Minibinder variants against an Agenet domain-containing protein

The target was an Agenet domain-containing protein from Asteroideae, a subfamily of the daisy family. Its binding site consisted mostly of loops, with acidic side chains scattered around hydrophobic and aromatic patches.

Target sequence: MLNPSFYTQTRVSILIITGGSKVYNKMDYKRGDKVEVVNNEEGFKGSFFPANIISKVSDNEYIVQYRTLVKDDNSGPLREVLSAKNIRPAPREIVASGFRLSESVDAYVEDGWWAAKVVGKSGSDYVVRFDNECEEKTYPLDLLRVHQDWKCKDGVWVFSGK

Starting minibinder, 82 residues: MRYRLEIIFPNGSVRASARSMLRAYRTIRAQLLRHGGKARVIIELPDGKRAEAEVELDSSRSSFRLKILKADNGIFLLFSRQ

Predicted complex (target, then binder):
Amino acid sequence: MLNPSFYTQTRVSILIITGGSKVYNKMDYKRGDKVEVVNNEEGFKGSFFPANIISKVSDNEYIVQYRTLVKDDNSGPLREVLSAKNIRPAPREIVASGFRLSESVDAYVEDGWWAAKVVGKSGSDYVVRFDNECEEKTYPLDLLRVHQDWKCKDGVWVFSGK
Amino acid sequence: MRYRLEIIFPNGSVRASARSMLRAYRTIRAQLLRHGGKARVIIELPDGKRAEAEVELDSSRSSFRLKILKADNGIFLLFSRQ
């Protein structure tokens, strides 16, 4: 086993470094973990909202606190009890100097990341299309990131994509 | 900045506000669950742009579909993408 801090063993069963990919056998989030909320609502597929784990409340449920969303009365950060299926680890940051046509990205908008495809460029900014085909918007590089999927393959959870 | 909602059922309407698109969505769903599975909603975004839509709970009751009836030019409402 390599350096434990490199493997992040306290949050996953096994971390295996293969070409820069992380492999997660079982998710057991800890207080303070940087995560993203992955909504299952039809209108929110492909959205990822930054949050932190506050505590575990049962075998498969956690209290999260959003980093970007506030309560409707503006009294403080929004908290929710969520199932683990609606949570993913914060994806590793992939530094990109630019994006190609048809590349999958996330655009930072409405206090969260939303999956889109690059469909063009306007000066130094990128034109992206969201999933509904009708919505094209222009974003600077610093409001875009490489899209990463969080998927279960053969009982193992991994980030994939470029 | 606030989303303002008017959620219209055959027998009345509900007005609400939310500080995020996610909270606006969940507010609409809560009203559909409470008062019937179908409504018309008027949504005013924080920038003042407005949309009118039909909303209907899906069979799972965990989501609703949304059909835009009319919207201001240039409106940006991500949960309408279904």

At the start, the binder's first helix placed L22 against target F44 and L69, while R26 and R29 formed salt bridges with target E41. Nearby, binder R19 lay along the target loop containing V70, D72 and N74. The binder's C-terminal loop reached a second patch, around target V109, W114 and F130.

Each variant was made from the running best and compared with it. All structures and effects on binding came from computation, not from experiment.

Y3K with L78P decreased predicted affinity. Binder Y3 had formed a hydrogen bond to target E110, and binder L78 had rested on target W114 and F130. The variant could not be placed reliably on the target, so its new contacts were unknown and neither replacement could be singled out.

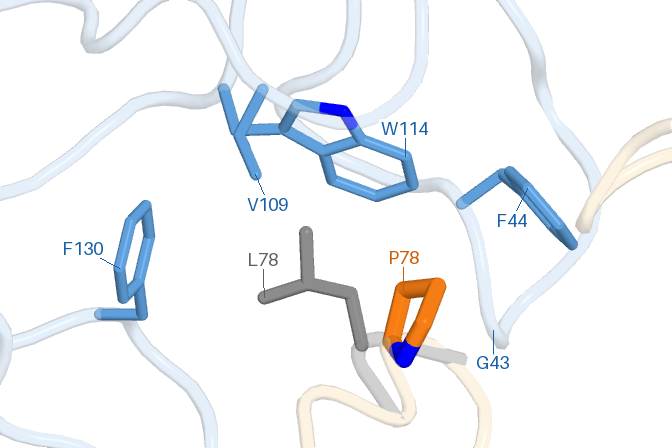
Binder L78P near target V109, W114 and F130, with the old side chain in gray, the new one in orange and target residues in blue. In every panel, a dashed line is a polar contact in that particular model; the description keeps to bonds found in a majority of the models.

S20D with L22V was predicted to destabilize the complex greatly. Binder S20 had only grazed target L69, whereas L22 had sat against both F44 and L69. No dependable binding geometry emerged. The shorter valine may have fallen short of that patch, or the aspartate may have been repelled by the acidic surroundings.

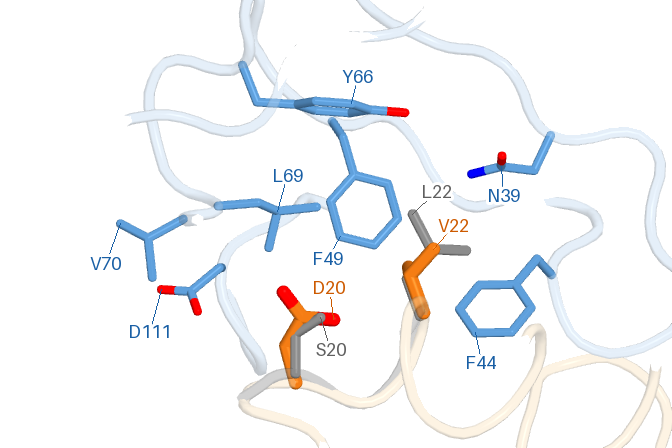
Binder S20D and L22V, overlaid on the earlier pose, with target F44, L69, V70 and D111.

Predicted affinity fell sharply with L22M and F79L. Both original binder residues had touched target F44, and F79 had also covered G43. The new arrangement was uncertain, but reshaping two neighbours of the same aromatic ring may have loosened the fit around it.

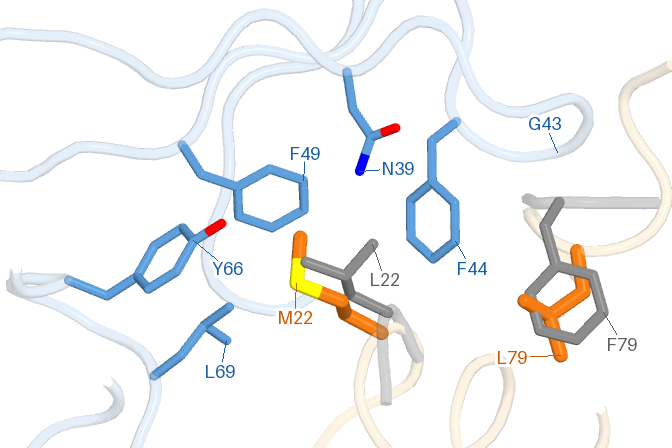
Binder L22M and F79L beside target G43, F44 and L69.

S63T with R81Y also brought a large decrease in predicted affinity. Binder S63 and R81 had hydrogen-bonded to the target backbone at E42 and K45, respectively, and R81 had leaned on W114. Without a trustworthy model of the variant complex, the cause remained open.

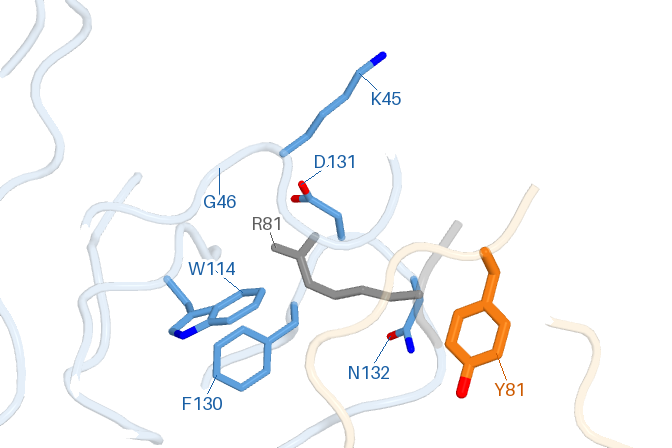
Binder R81Y, superimposed on the earlier pose, near target K45, W114 and N132.

Y25R and S63P together were predicted to be strongly destabilizing. Binder Y25 had lain against target E41 and F44, and S63 had bonded to the E42 backbone. The variant had no well-defined placement. Arginine lacks an aromatic ring, and proline removes a hydroxyl while constraining the loop, so either could have contributed.

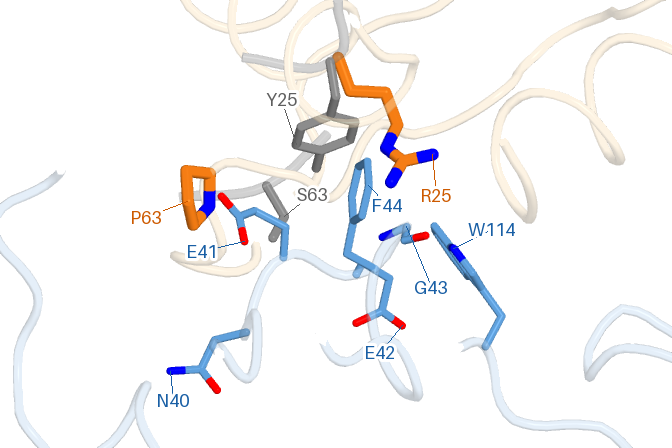
Binder Y25R and S63P, laid onto the earlier pose, with target E41, E42 and F44.

R23Q with L78P increased predicted affinity, and both replacements entered the running best. Binder Q23 stayed against target D72 but gave up the salt bridge and a contact with target L78. Binder P78 retained target W114 but left F130. Along the binder helix, M21, L22 and Y25 gained contacts with target F44, N40 and G43, respectively, while R26 lost its hydrogen bond to target N39. A better-seated helix or a proline-stiffened loop may have outweighed the losses. The result also made Y3K the likelier source of the first variant's decrease.

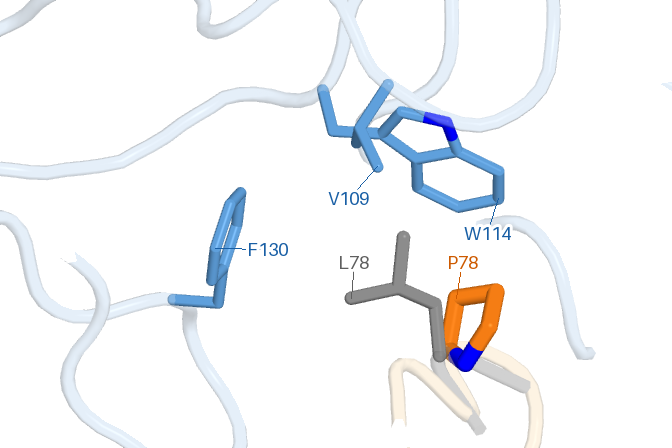
Binder L78P alongside target V109, W114 and F130.

With R2E and R26F, predicted affinity dropped steeply. Binder R2 had no lasting target contact in the running best, but R26 formed salt bridges with target E41 and E80. Phenylalanine cannot pair with those carboxylates, which suggested an explanation, although the variant's own contacts could not be established.

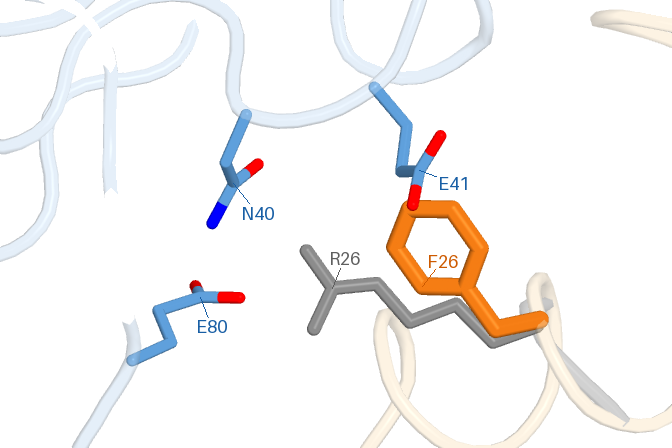
Binder R26F, overlaid on the earlier pose, with target N40, E41 and E80.

R19Y with L22W was predicted to destabilize the complex severely. Binder R19 had contacted target V70, D72 and N74, hydrogen-bonding to D72, while L22 had fitted among target N40, F44 and L69. No reliable arrangement was found. Tryptophan may have been too bulky for the space that leucine occupied.

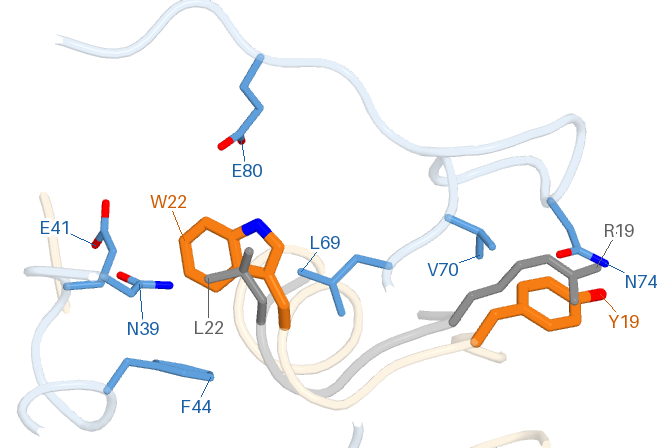
Binder R19Y and L22W among target F44, L69, V70 and N74.

F79M with R81Q left predicted affinity about the same, and the running best was retained. Binder M79 touched target E42 and G43 in place of G43 and F44. Binder R81 by now only brushed the target, and Q81 made no steady contact. Elsewhere, binder Q23 gained contacts with target V70 and L78, while M21, L22 and Y25 lost some packing. These gains and losses may have offset one another.

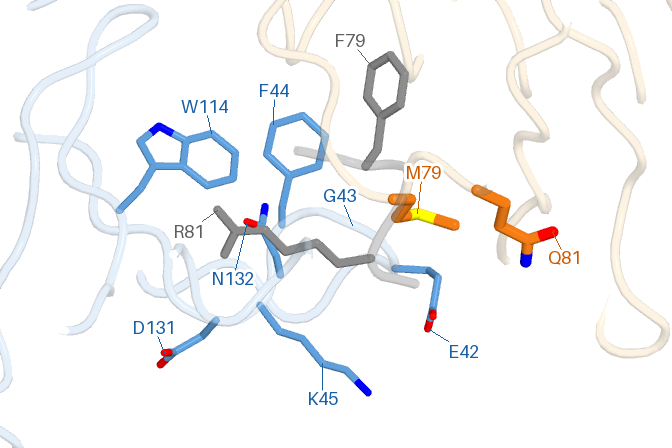
Binder F79M and R81Q near target E42, G43, F44, K45 and N132.

Predicted affinity decreased with R19I and L22M. Binder I19 still met target V70 and D72, but lost the N74 contact and the hydrogen bonds to D72. Binder M22 kept target F44 and L69 and exchanged N40 for F49, and R2 regained a hydrogen bond to the target D72 backbone. Isoleucine's shorter reach or methionine's greater flexibility could have accounted for the decrease.

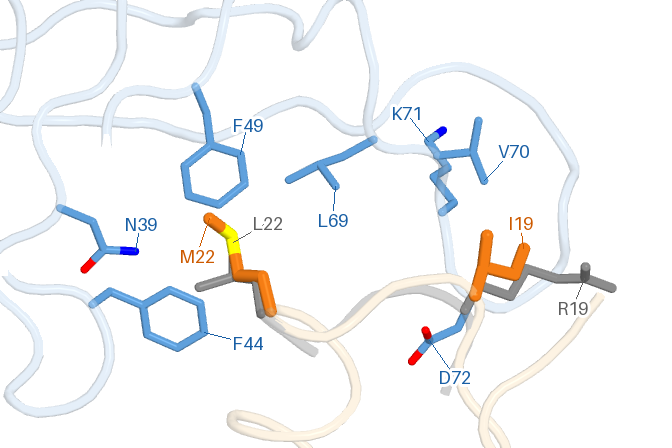
Binder R19I and L22M with target F44, F49, L69, V70 and D72.

S20V with G74W greatly lowered predicted affinity. Binder S20 had been at the edge of target L69, and the backbone of binder G74 had hydrogen-bonded to target K137. The variant's position was unresolved. Glycine allows backbone shapes that tryptophan disfavors, so a distorted loop was one possibility.

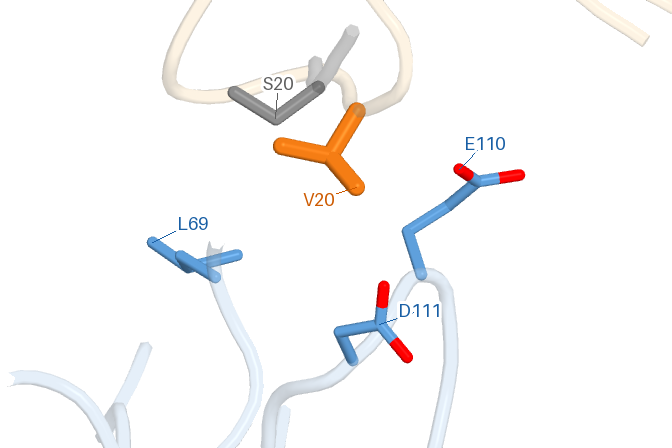
Binder S20V near target L69, E110 and D111.

For R26M with R81E, the prediction was a much less stable complex, with no clear binding geometry. Methionine is long like arginine, but lacks the charge with which binder R26 had paired with target E41 and E80. This second decrease on replacing R26 suggested that those salt bridges mattered, although binder E81 also added negative charge near an acidic surface.

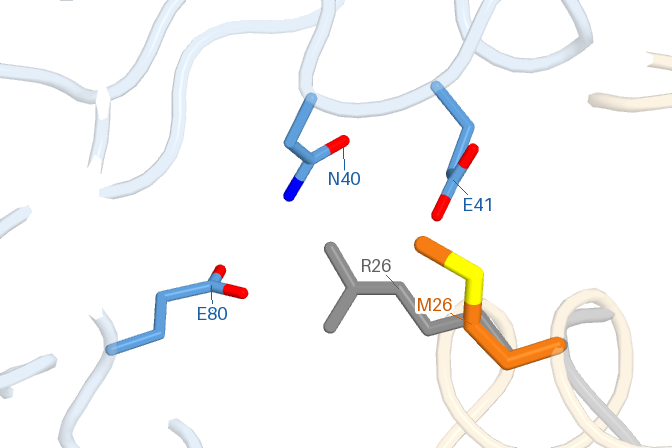
Binder R26M, superimposed on the earlier pose, beside target N40, E41 and E80.

L22K with F76S caused a steep fall in predicted affinity. Binder L22 had occupied the patch at target F44 and L69, and F76 had nestled among target V109, E110, W114, F130 and K137. The new contacts were uncertain, but polar replacements probably sacrificed hydrophobic packing at both patches.

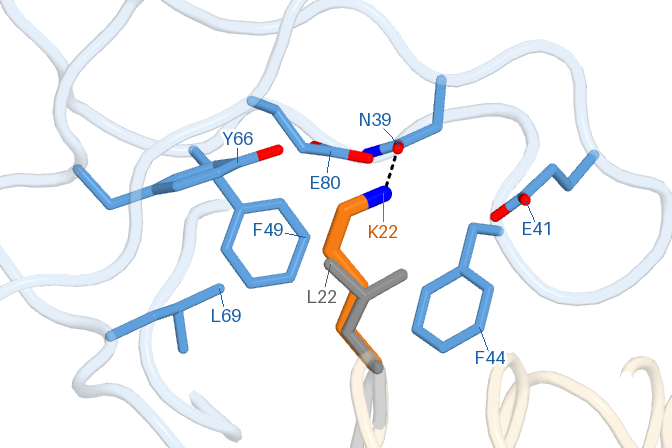
Binder L22K among target E41, F44, F49, Y66 and L69.

L22M with Q23E was predicted to destabilize the complex. Binder M22 again traded target N40 for F49, and E23 put a negative charge close to target D72, where glutamine had been neutral. The binder R19 backbone also lost its hydrogen bond to D72, and Y25 lost contact with target G43. Charge repulsion was a plausible cause, though methionine may have shared in the effect.

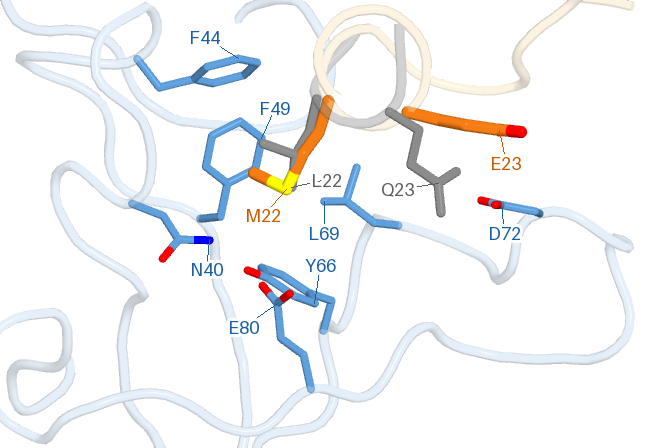
Binder L22M and Q23E beside target F44, F49, L69 and D72.

Predicted affinity decreased markedly with L45M and F76L. Binder L45 had made only glancing contact with target E110, whereas F76 had been surrounded by target side chains, including W114 and F130. The variant could not be positioned with confidence. Since leucine is also hydrophobic, the result hinted that this patch favored phenylalanine's size or flat ring.

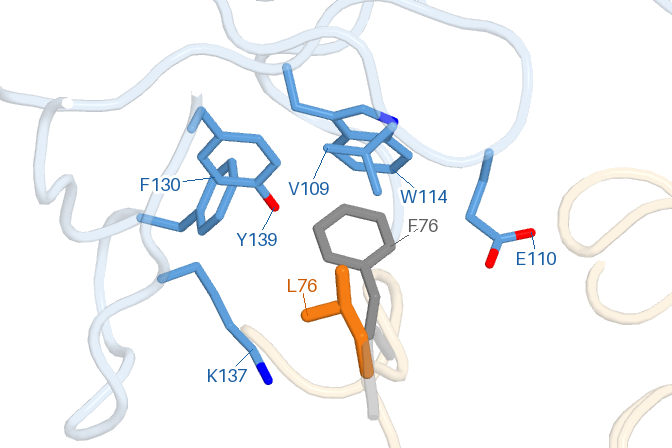
Binder F76L among target V109, W114, F130, K137 and Y139.

R19Y with S20H greatly increased predicted affinity, and this variant became the running best. Binder Y19 kept the contacts with target V70, D72 and N74, though not arginine's hydrogen bonds. Where serine had scarcely reached target L69, binder H20 lay against L69 and V70 and hydrogen-bonded to the V70 backbone. Binder Q23 also gained a hydrogen bond to the target D72 backbone. The two rings apparently covered this loop more fully, although their contributions were not separated. The earlier decrease with R19Y and L22W now pointed more toward the tryptophan.

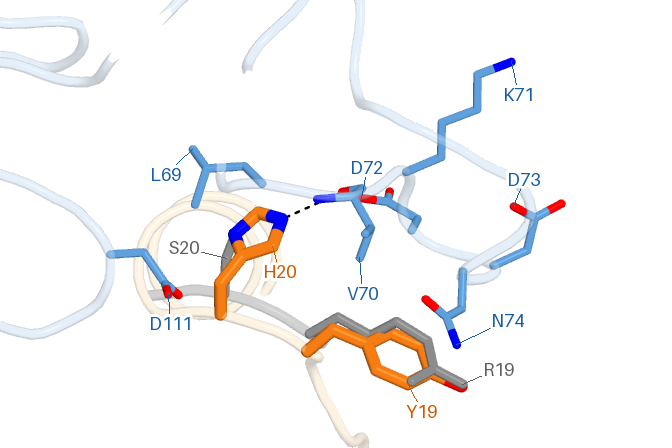
Binder R19Y and S20H along target L69, V70, D72 and N74.

L22F with L77E was predicted to destabilize the complex substantially. Binder L22 had been enclosed by target N40, E41, F44 and L69, while L77 had just skimmed target E133. No reliable placement resulted. Phenylalanine may have crowded the leucine site, and glutamate may have been repelled by E133.

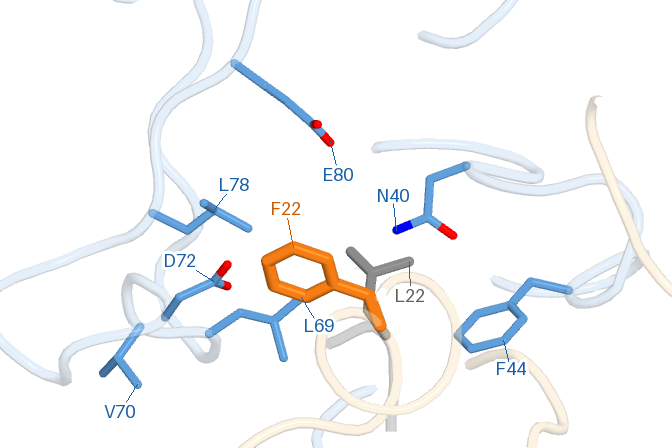
Binder L22F, laid onto the earlier pose, with target N40, F44 and L69.

L45Y with I75V raised predicted affinity, and both replacements were kept. Binder Y45, like the leucine before it, hardly met target E110, and V75 preserved the backbone hydrogen bond to target K137. The neighbouring bond from binder G74 to K137 was lost. These contacts did not explain the increase.

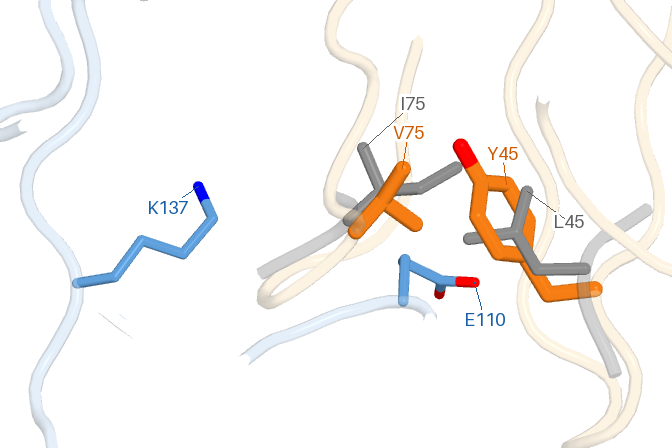
Binder L45Y and I75V near target E110 and K137.

That variant was the best overall. It carried R19Y, S20H, R23Q, L45Y, I75V and L78P, had a confidently modelled interface, and was predicted to form a far more stable complex than the starting design.

Final sequence: MRYRLEIIFPNGSVRASAYHMLQAYRTIRAQLLRHGGKARVIIEYPDGKRAEAEVELDSSRSSFRLKILKADNGVFLPFSRQ

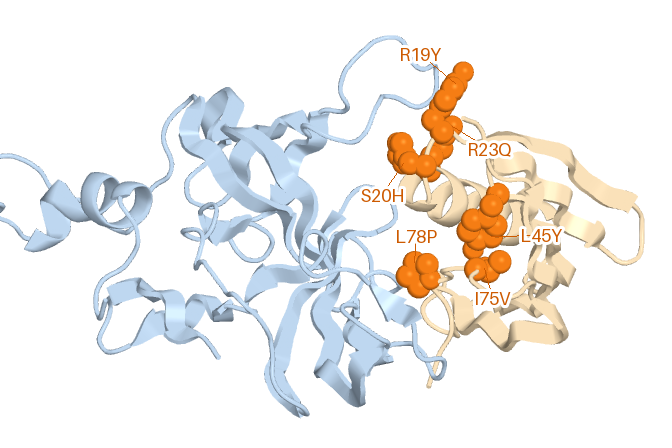
The whole final complex, with the target in pale blue, the binder in pale orange and side chains that differ from the start as orange spheres.

Because replacements always came in pairs, the preferences of single positions remained inferences. The predictions favored two hydrophobic anchors on the binder: leucine at 22 against target F44 and L69, and phenylalanine at 76 among target V109, W114 and F130. Every variant that altered either had lower predicted affinity, even with conservative replacements. They also favored keeping binder R26 paired with target E41 and E80. In the final model, binder R29 added a salt bridge to E41, and M21, Y25 and F79 gathered around target F44.

Along the target loop from L69 to N74, the favored binder combination was tyrosine at 19, histidine at 20 and neutral glutamine at 23, which joined side-chain packing with hydrogen bonds to the target backbone. Proline at binder position 78 suited target W114, and binder positions 79 and 81 tolerated some change. The predictions argued against resizing or charging the anchors, removing the positive charge at 26, and placing acidic binder side chains near target carboxylates such as D72.